# Nanobody variants against a DUF721 domain-containing protein

A single tryptophan, set in a helix, stood out in the target, a DUF721 domain-containing protein from Ignavibacteria. All structures and binding effects described here were computed, not measured.

Target sequence: MVLLHMHNGFLSISEIINKEPGFEKLRKVIKQHDVISGFHRLFPDLKKIAIPVKIEKKVLYIKVQNAAWRSELKFNQETMIEKINKFYEEEIIKTIRLQS

Starting nanobody (VHH): EVQLVESGGGLVQPGGSLRLSCVGSGRTSDIILVGWYRQAPGQEPEFLARILFGVGTNYADSVKGRFTISRDLAKSTVYLQMDYLKPEDTAVYYCNALDPDAEGQAWGQGTQVTVSS

Numbering runs sequentially along each chain rather than by an antibody scheme. Every mutation was in the nanobody, and each variant was compared with its parent, the best design so far. The starting design had no reliably modelled binding position.

## Asp30→Glu and Phe53→Tyr

Computed binding stayed about level, and the parent was kept. The longer Glu30 in CDR1 formed a salt bridge with target Lys48, while Tyr53 in CDR2 lay against target Asp45. These contacts brought no clear advantage.

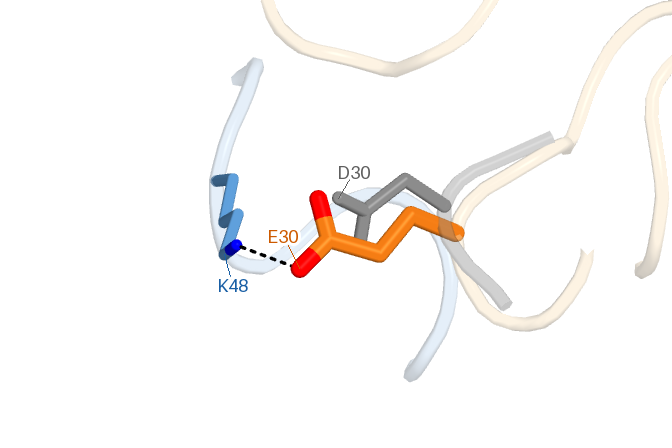
Asp30→Glu with target Lys48; close-ups show old side chains in gray, new ones in orange and target residues in blue. In every panel, a dashed line is a polar contact in that particular model; a bond that most other predictions lack is treated as absent in the text.

## Leu52→Arg, Pro100→Val and Asp101→Ser

The predicted effect was negative. CDR2 gained a positive charge, while CDR3 lost a negative charge and a rigid proline. Neither design docked convincingly, so no contact explained the decline.

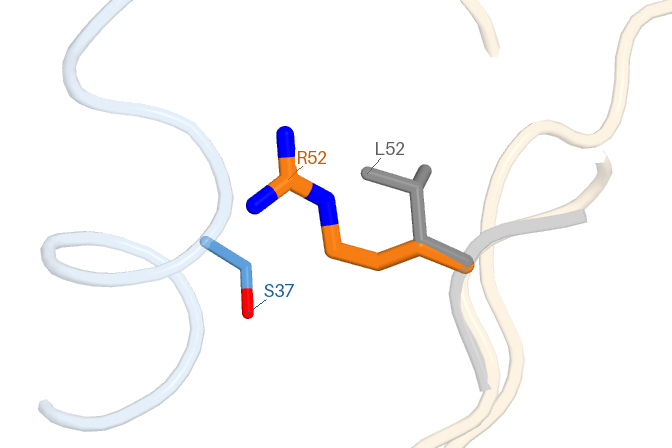
Leu52→Arg with target Ser37, the parent overlaid on the variant's pose.

## Val55→Thr and Asn58→Asp

This variant came out behind in the prediction. Both CDR2 mutations roughly preserved shape while adding polarity, one as a hydroxyl and one as a charge. The binding position remained uncertain.

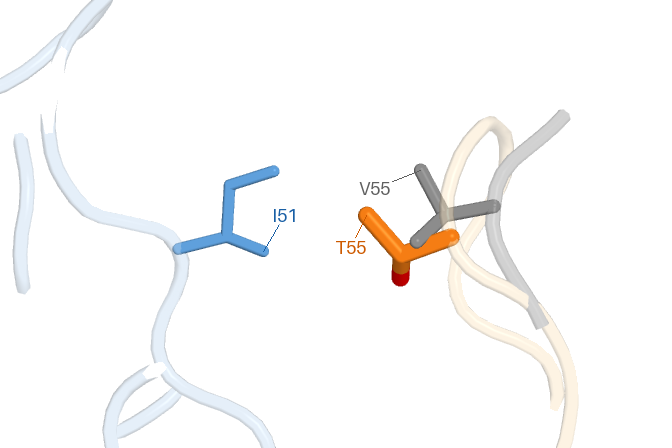
Val55→Thr with target Ile51, the parent overlaid on the variant's pose.

## Ile32→Leu and Gly56→Ile

Computed binding went down. The CDR1 mutation only moved a side-chain branch, whereas the CDR2 mutation replaced a flexible glycine with a bulky residue. That may have strained the loop, but no dependable interface was available to show it.

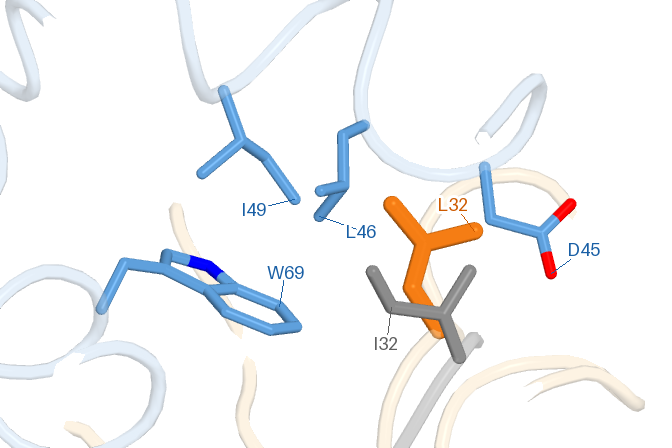
Ile32→Leu with target Asp45, Leu46, Ile49 and Trp69.

## Leu33→Val, Pro100→Ile and Ala102→Met

The variant fell behind its parent in the prediction. It shortened a hydrophobic side chain in CDR1 and added hydrophobic bulk to CDR3, without settling onto the target.

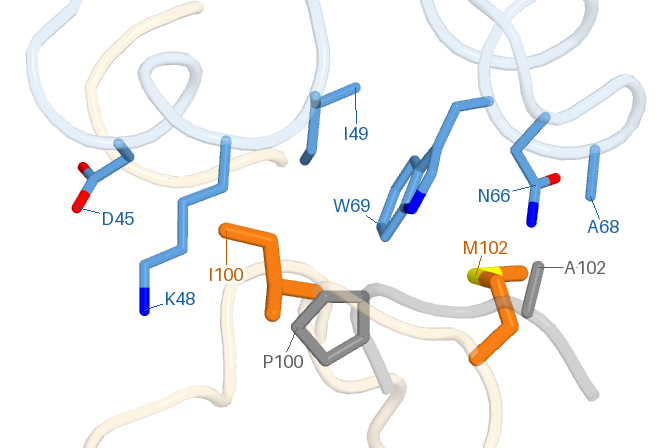
Pro100→Ile and Ala102→Met with target Asp45, Lys48, Ile49, Asn66, Ala68 and Trp69.

## Leu52→Glu, Asn58→Trp and Leu98→Ile

Together these had a negative predicted effect. An acid and a large aromatic entered CDR2, alongside a conservative swap in CDR3. The docking was too uncertain to reveal which mattered.

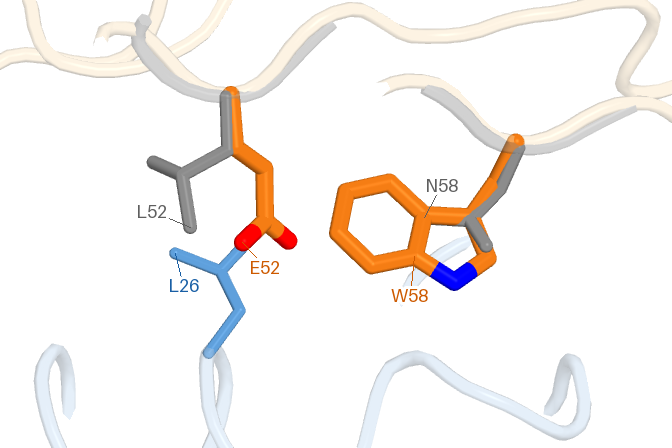
Leu52→Glu and Asn58→Trp with target Leu26, the parent overlaid on the variant's pose.

## Phe53→Ile, Leu98→Val and Pro100→Gly

Computed binding was essentially unchanged. Removing a CDR2 aromatic ring while trimming and loosening CDR3 left the placement unresolved, and the parent stayed.

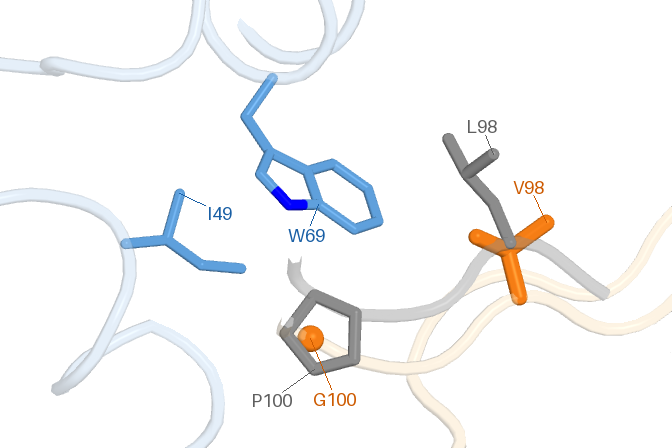
Pro100→Gly and Leu98→Val with target Ile49 and Trp69.

## Arg50→Tyr, Val55→Gln and Pro100→Ile

The prediction put this variant behind. CDR2 lost a positive charge and exchanged a small hydrophobic residue for a longer polar one, while CDR3 lost its proline. No trustworthy contacts emerged.

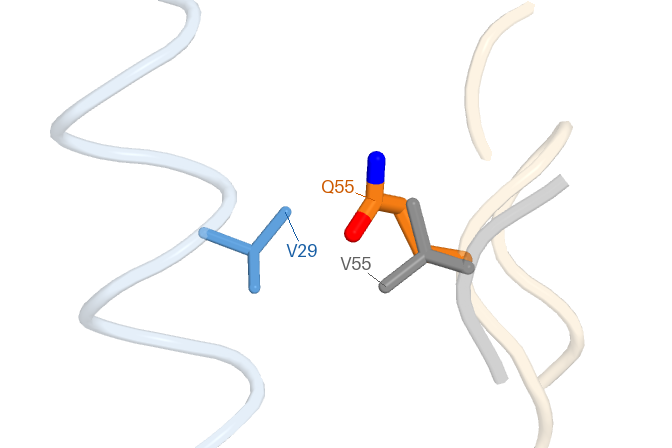
Val55→Gln with target Val29, the parent overlaid on the variant's pose.

## Gly54→Ser and Pro100→Val

Computed binding went up, and this variant became the parent. It adopted a defined position where the starting design had none. In CDR2, Ser54 rested against target Pro44 and Asp45, hydrogen bonding to Asp45's side chain and backbone and, through its own backbone, to target Lys83. In CDR3, Val100 packed against target Ile49 and made a backbone hydrogen bond to target Trp69.

Serine supplied a hydroxyl that glycine lacks, and valine offered a branched hydrophobic surface and a backbone NH that proline lacks. Both plausibly helped, although Pro100→Val had not been enough in its earlier combination.

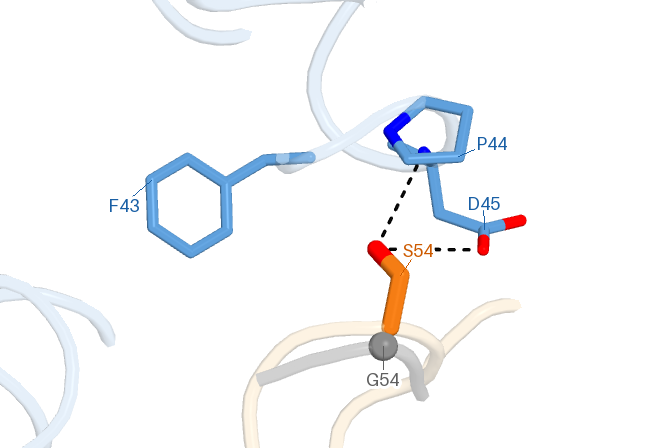
Gly54→Ser with target Phe43, Pro44 and Asp45.

## Leu52→Phe and Ser54→Thr

The predicted effect was negative. In the parent, Leu52 touched target Trp69 and Ser54 hydrogen bonded to target Asp45 and Lys83; the variant no longer docked reliably. Threonine kept the hydroxyl, but its extra methyl may have crowded that polar site. The larger ring at 52 could also have contributed.

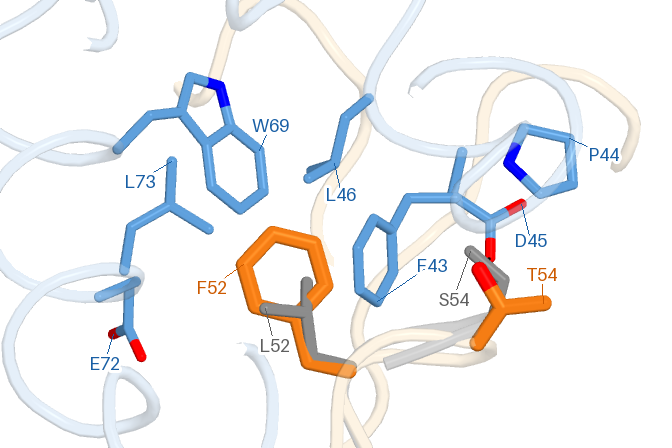
Ser54→Thr and Leu52→Phe with target Phe43, Pro44, Asp45, Leu46, Trp69, Glu72 and Leu73.

## Leu33→Ile and Val100→Leu

Computed binding went down sharply. Leu33 had packed against target Trp69 and Glu72, and Val100 had engaged target Ile49 and Trp69. Both replacements were hydrophobic, yet the defined placement disappeared, suggesting that shape mattered around the tryptophan.

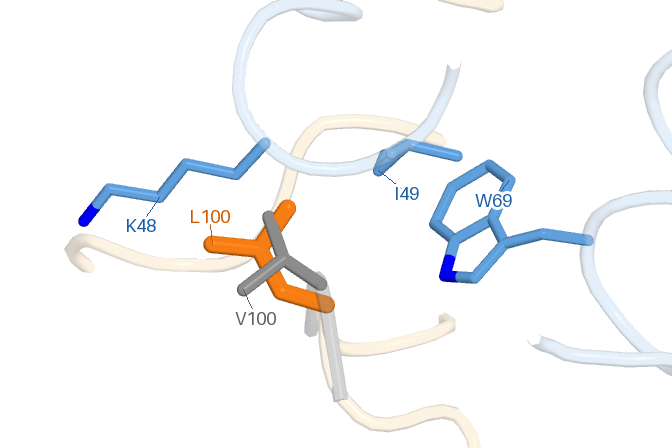
Val100→Leu with target Lys48, Ile49 and Trp69.

## Leu33→Pro, Arg50→Tyr and Val100→Ile

This variant came out far behind in the prediction, with no credible docking. It removed Arg50's salt bridge to target Glu72 and altered Leu33 and Val100, both neighbors of target Trp69. Proline may also have distorted CDR1, but the causes could not be separated.

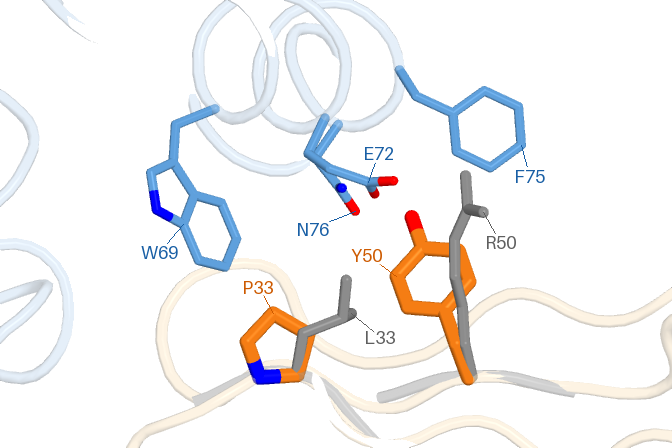
Arg50→Tyr and Leu33→Pro with target Trp69, Glu72, Phe75 and Asn76, the variant overlaid on the earlier design's pose.

## Asp30→Trp and Val55→Tyr

The predicted effect was strongly negative. Asp30 had paired with target Lys48, and Val55 had fitted against target Leu46 and Asn76. Tryptophan could not supply the charge, and tyrosine may have been too large for valine's place. The interface became uncertain.

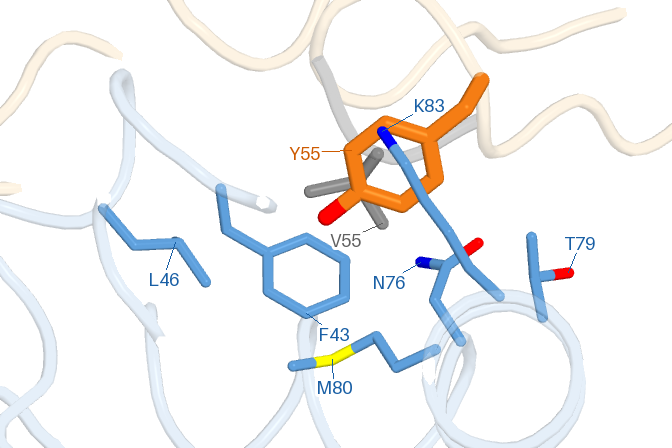
Val55→Tyr with target Phe43, Leu46, Asn76, Thr79, Met80 and Lys83.

## Arg50→His and Val55→Phe

Computed binding dropped steeply, and the docking lost definition. Shorter and mostly neutral, histidine was probably a poor substitute in Arg50's salt bridge to target Glu72. Phenylalanine put a ring where Val55 had met target Leu46 and Asn76. Every replacement at 55 had accompanied a predicted loss, though never as the only mutation.

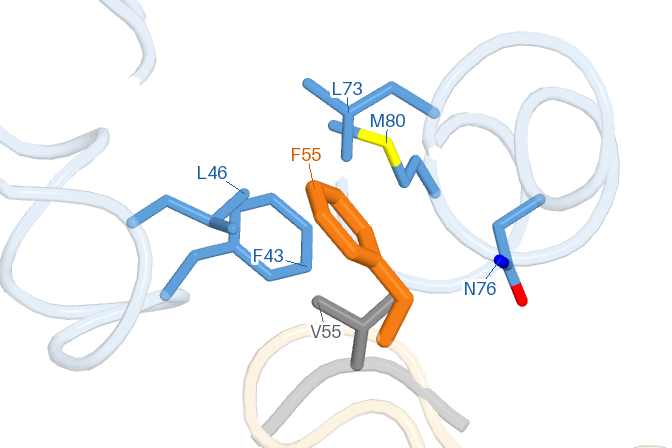
Val55→Phe with target Phe43, Leu46, Leu73, Asn76 and Met80, the variant overlaid on the earlier design's pose.

## Ile32→Leu, Arg50→Tyr and Leu52→Phe

This combination came out far ahead in the prediction and became the parent. Leu32 kept isoleucine's contacts with target Asp45, Ile49 and Trp69. Tyr50 gave up the salt bridge, instead lying against target Glu72 and hydrogen bonding to it and to target Asn76. Phe52 extended leucine's Trp69 contact to target Leu46, Glu72 and Leu73, apparently filling a largely hydrophobic patch.

Elsewhere, binder Asp99 gained a backbone hydrogen bond to Trp69 and Val100 reached target Lys48, while Leu33 lost its packing with Glu72 and Ser54 with Pro44. Each mutation had appeared in a losing variant, so the benefit seemed to depend on context, and none could be credited alone.

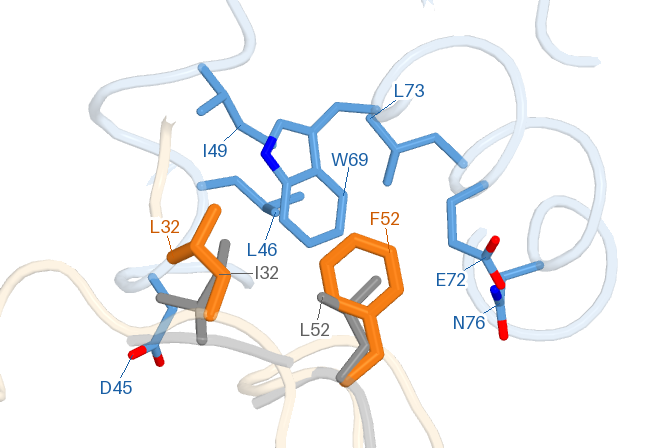
Leu52→Phe and Ile32→Leu with target Asp45, Leu46, Ile49, Trp69, Glu72, Leu73 and Asn76.

## Ser29→Asp and Leu98→Arg

The predicted effect was positive, and both mutations were kept. Position 29 in CDR1 made no persistent target contact before or after. In CDR3, Arg98 preserved leucine's packing against target Trp69 and added a salt bridge to target Glu72, which binder Leu33 also touched again. Arginine's long chain and charged tip suited these neighbors, making it the likelier contributor, though it was not tested alone.

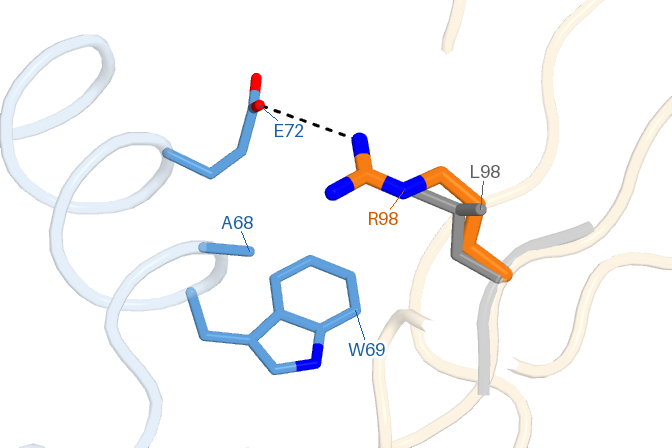
Leu98→Arg with target Ala68, Trp69 and Glu72.

## The resulting design

The best design carried Ser29→Asp, Ile32→Leu, Arg50→Tyr, Leu52→Phe, Gly54→Ser, Leu98→Arg and Pro100→Val. It came out far ahead of the start in the prediction, with moderate confidence in its interface.

Final sequence: EVQLVESGGGLVQPGGSLRLSCVGSGRTDDILLVGWYRQAPGQEPEFLAYIFFSVGTNYADSVKGRFTISRDLAKSTVYLQMDYLKPEDTAVYYCNARDVDAEGQAWGQGTQVTVSS

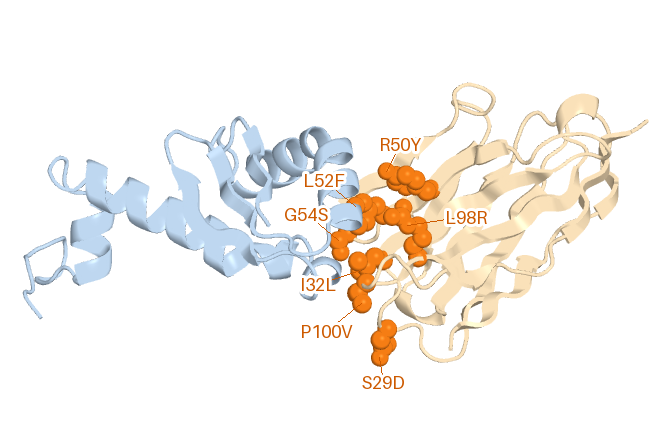
The final complex, with the target in pale blue, the nanobody in pale orange and side chains differing from the start as orange spheres.

## What the predictions favored

The predictions favored surrounding target Trp69 with binder Leu32, Leu33, Phe52, Arg98 and Ala102, supported by backbone hydrogen bonds from Asp99 and Val100. Nearby hydrophobic surface suited an aromatic ring at 52, against target Leu46 and Leu73, and compact valines at 55, against target Leu46 and Met80, and at 100, against target Ile49.

Polar target residues were matched with complementary partners. Asp45 took binder Ser54 and framework Arg71, Lys48 took Asp30, Glu72 took Tyr50 and Arg98, and Asn76 took Tyr50 and Asn58.

The predictions argued against aromatics at binder positions 30 and 55, threonine at 54, larger side chains at 100 and replacing Leu33. All these cautions came from combined mutations, so they marked likely risks rather than isolated effects.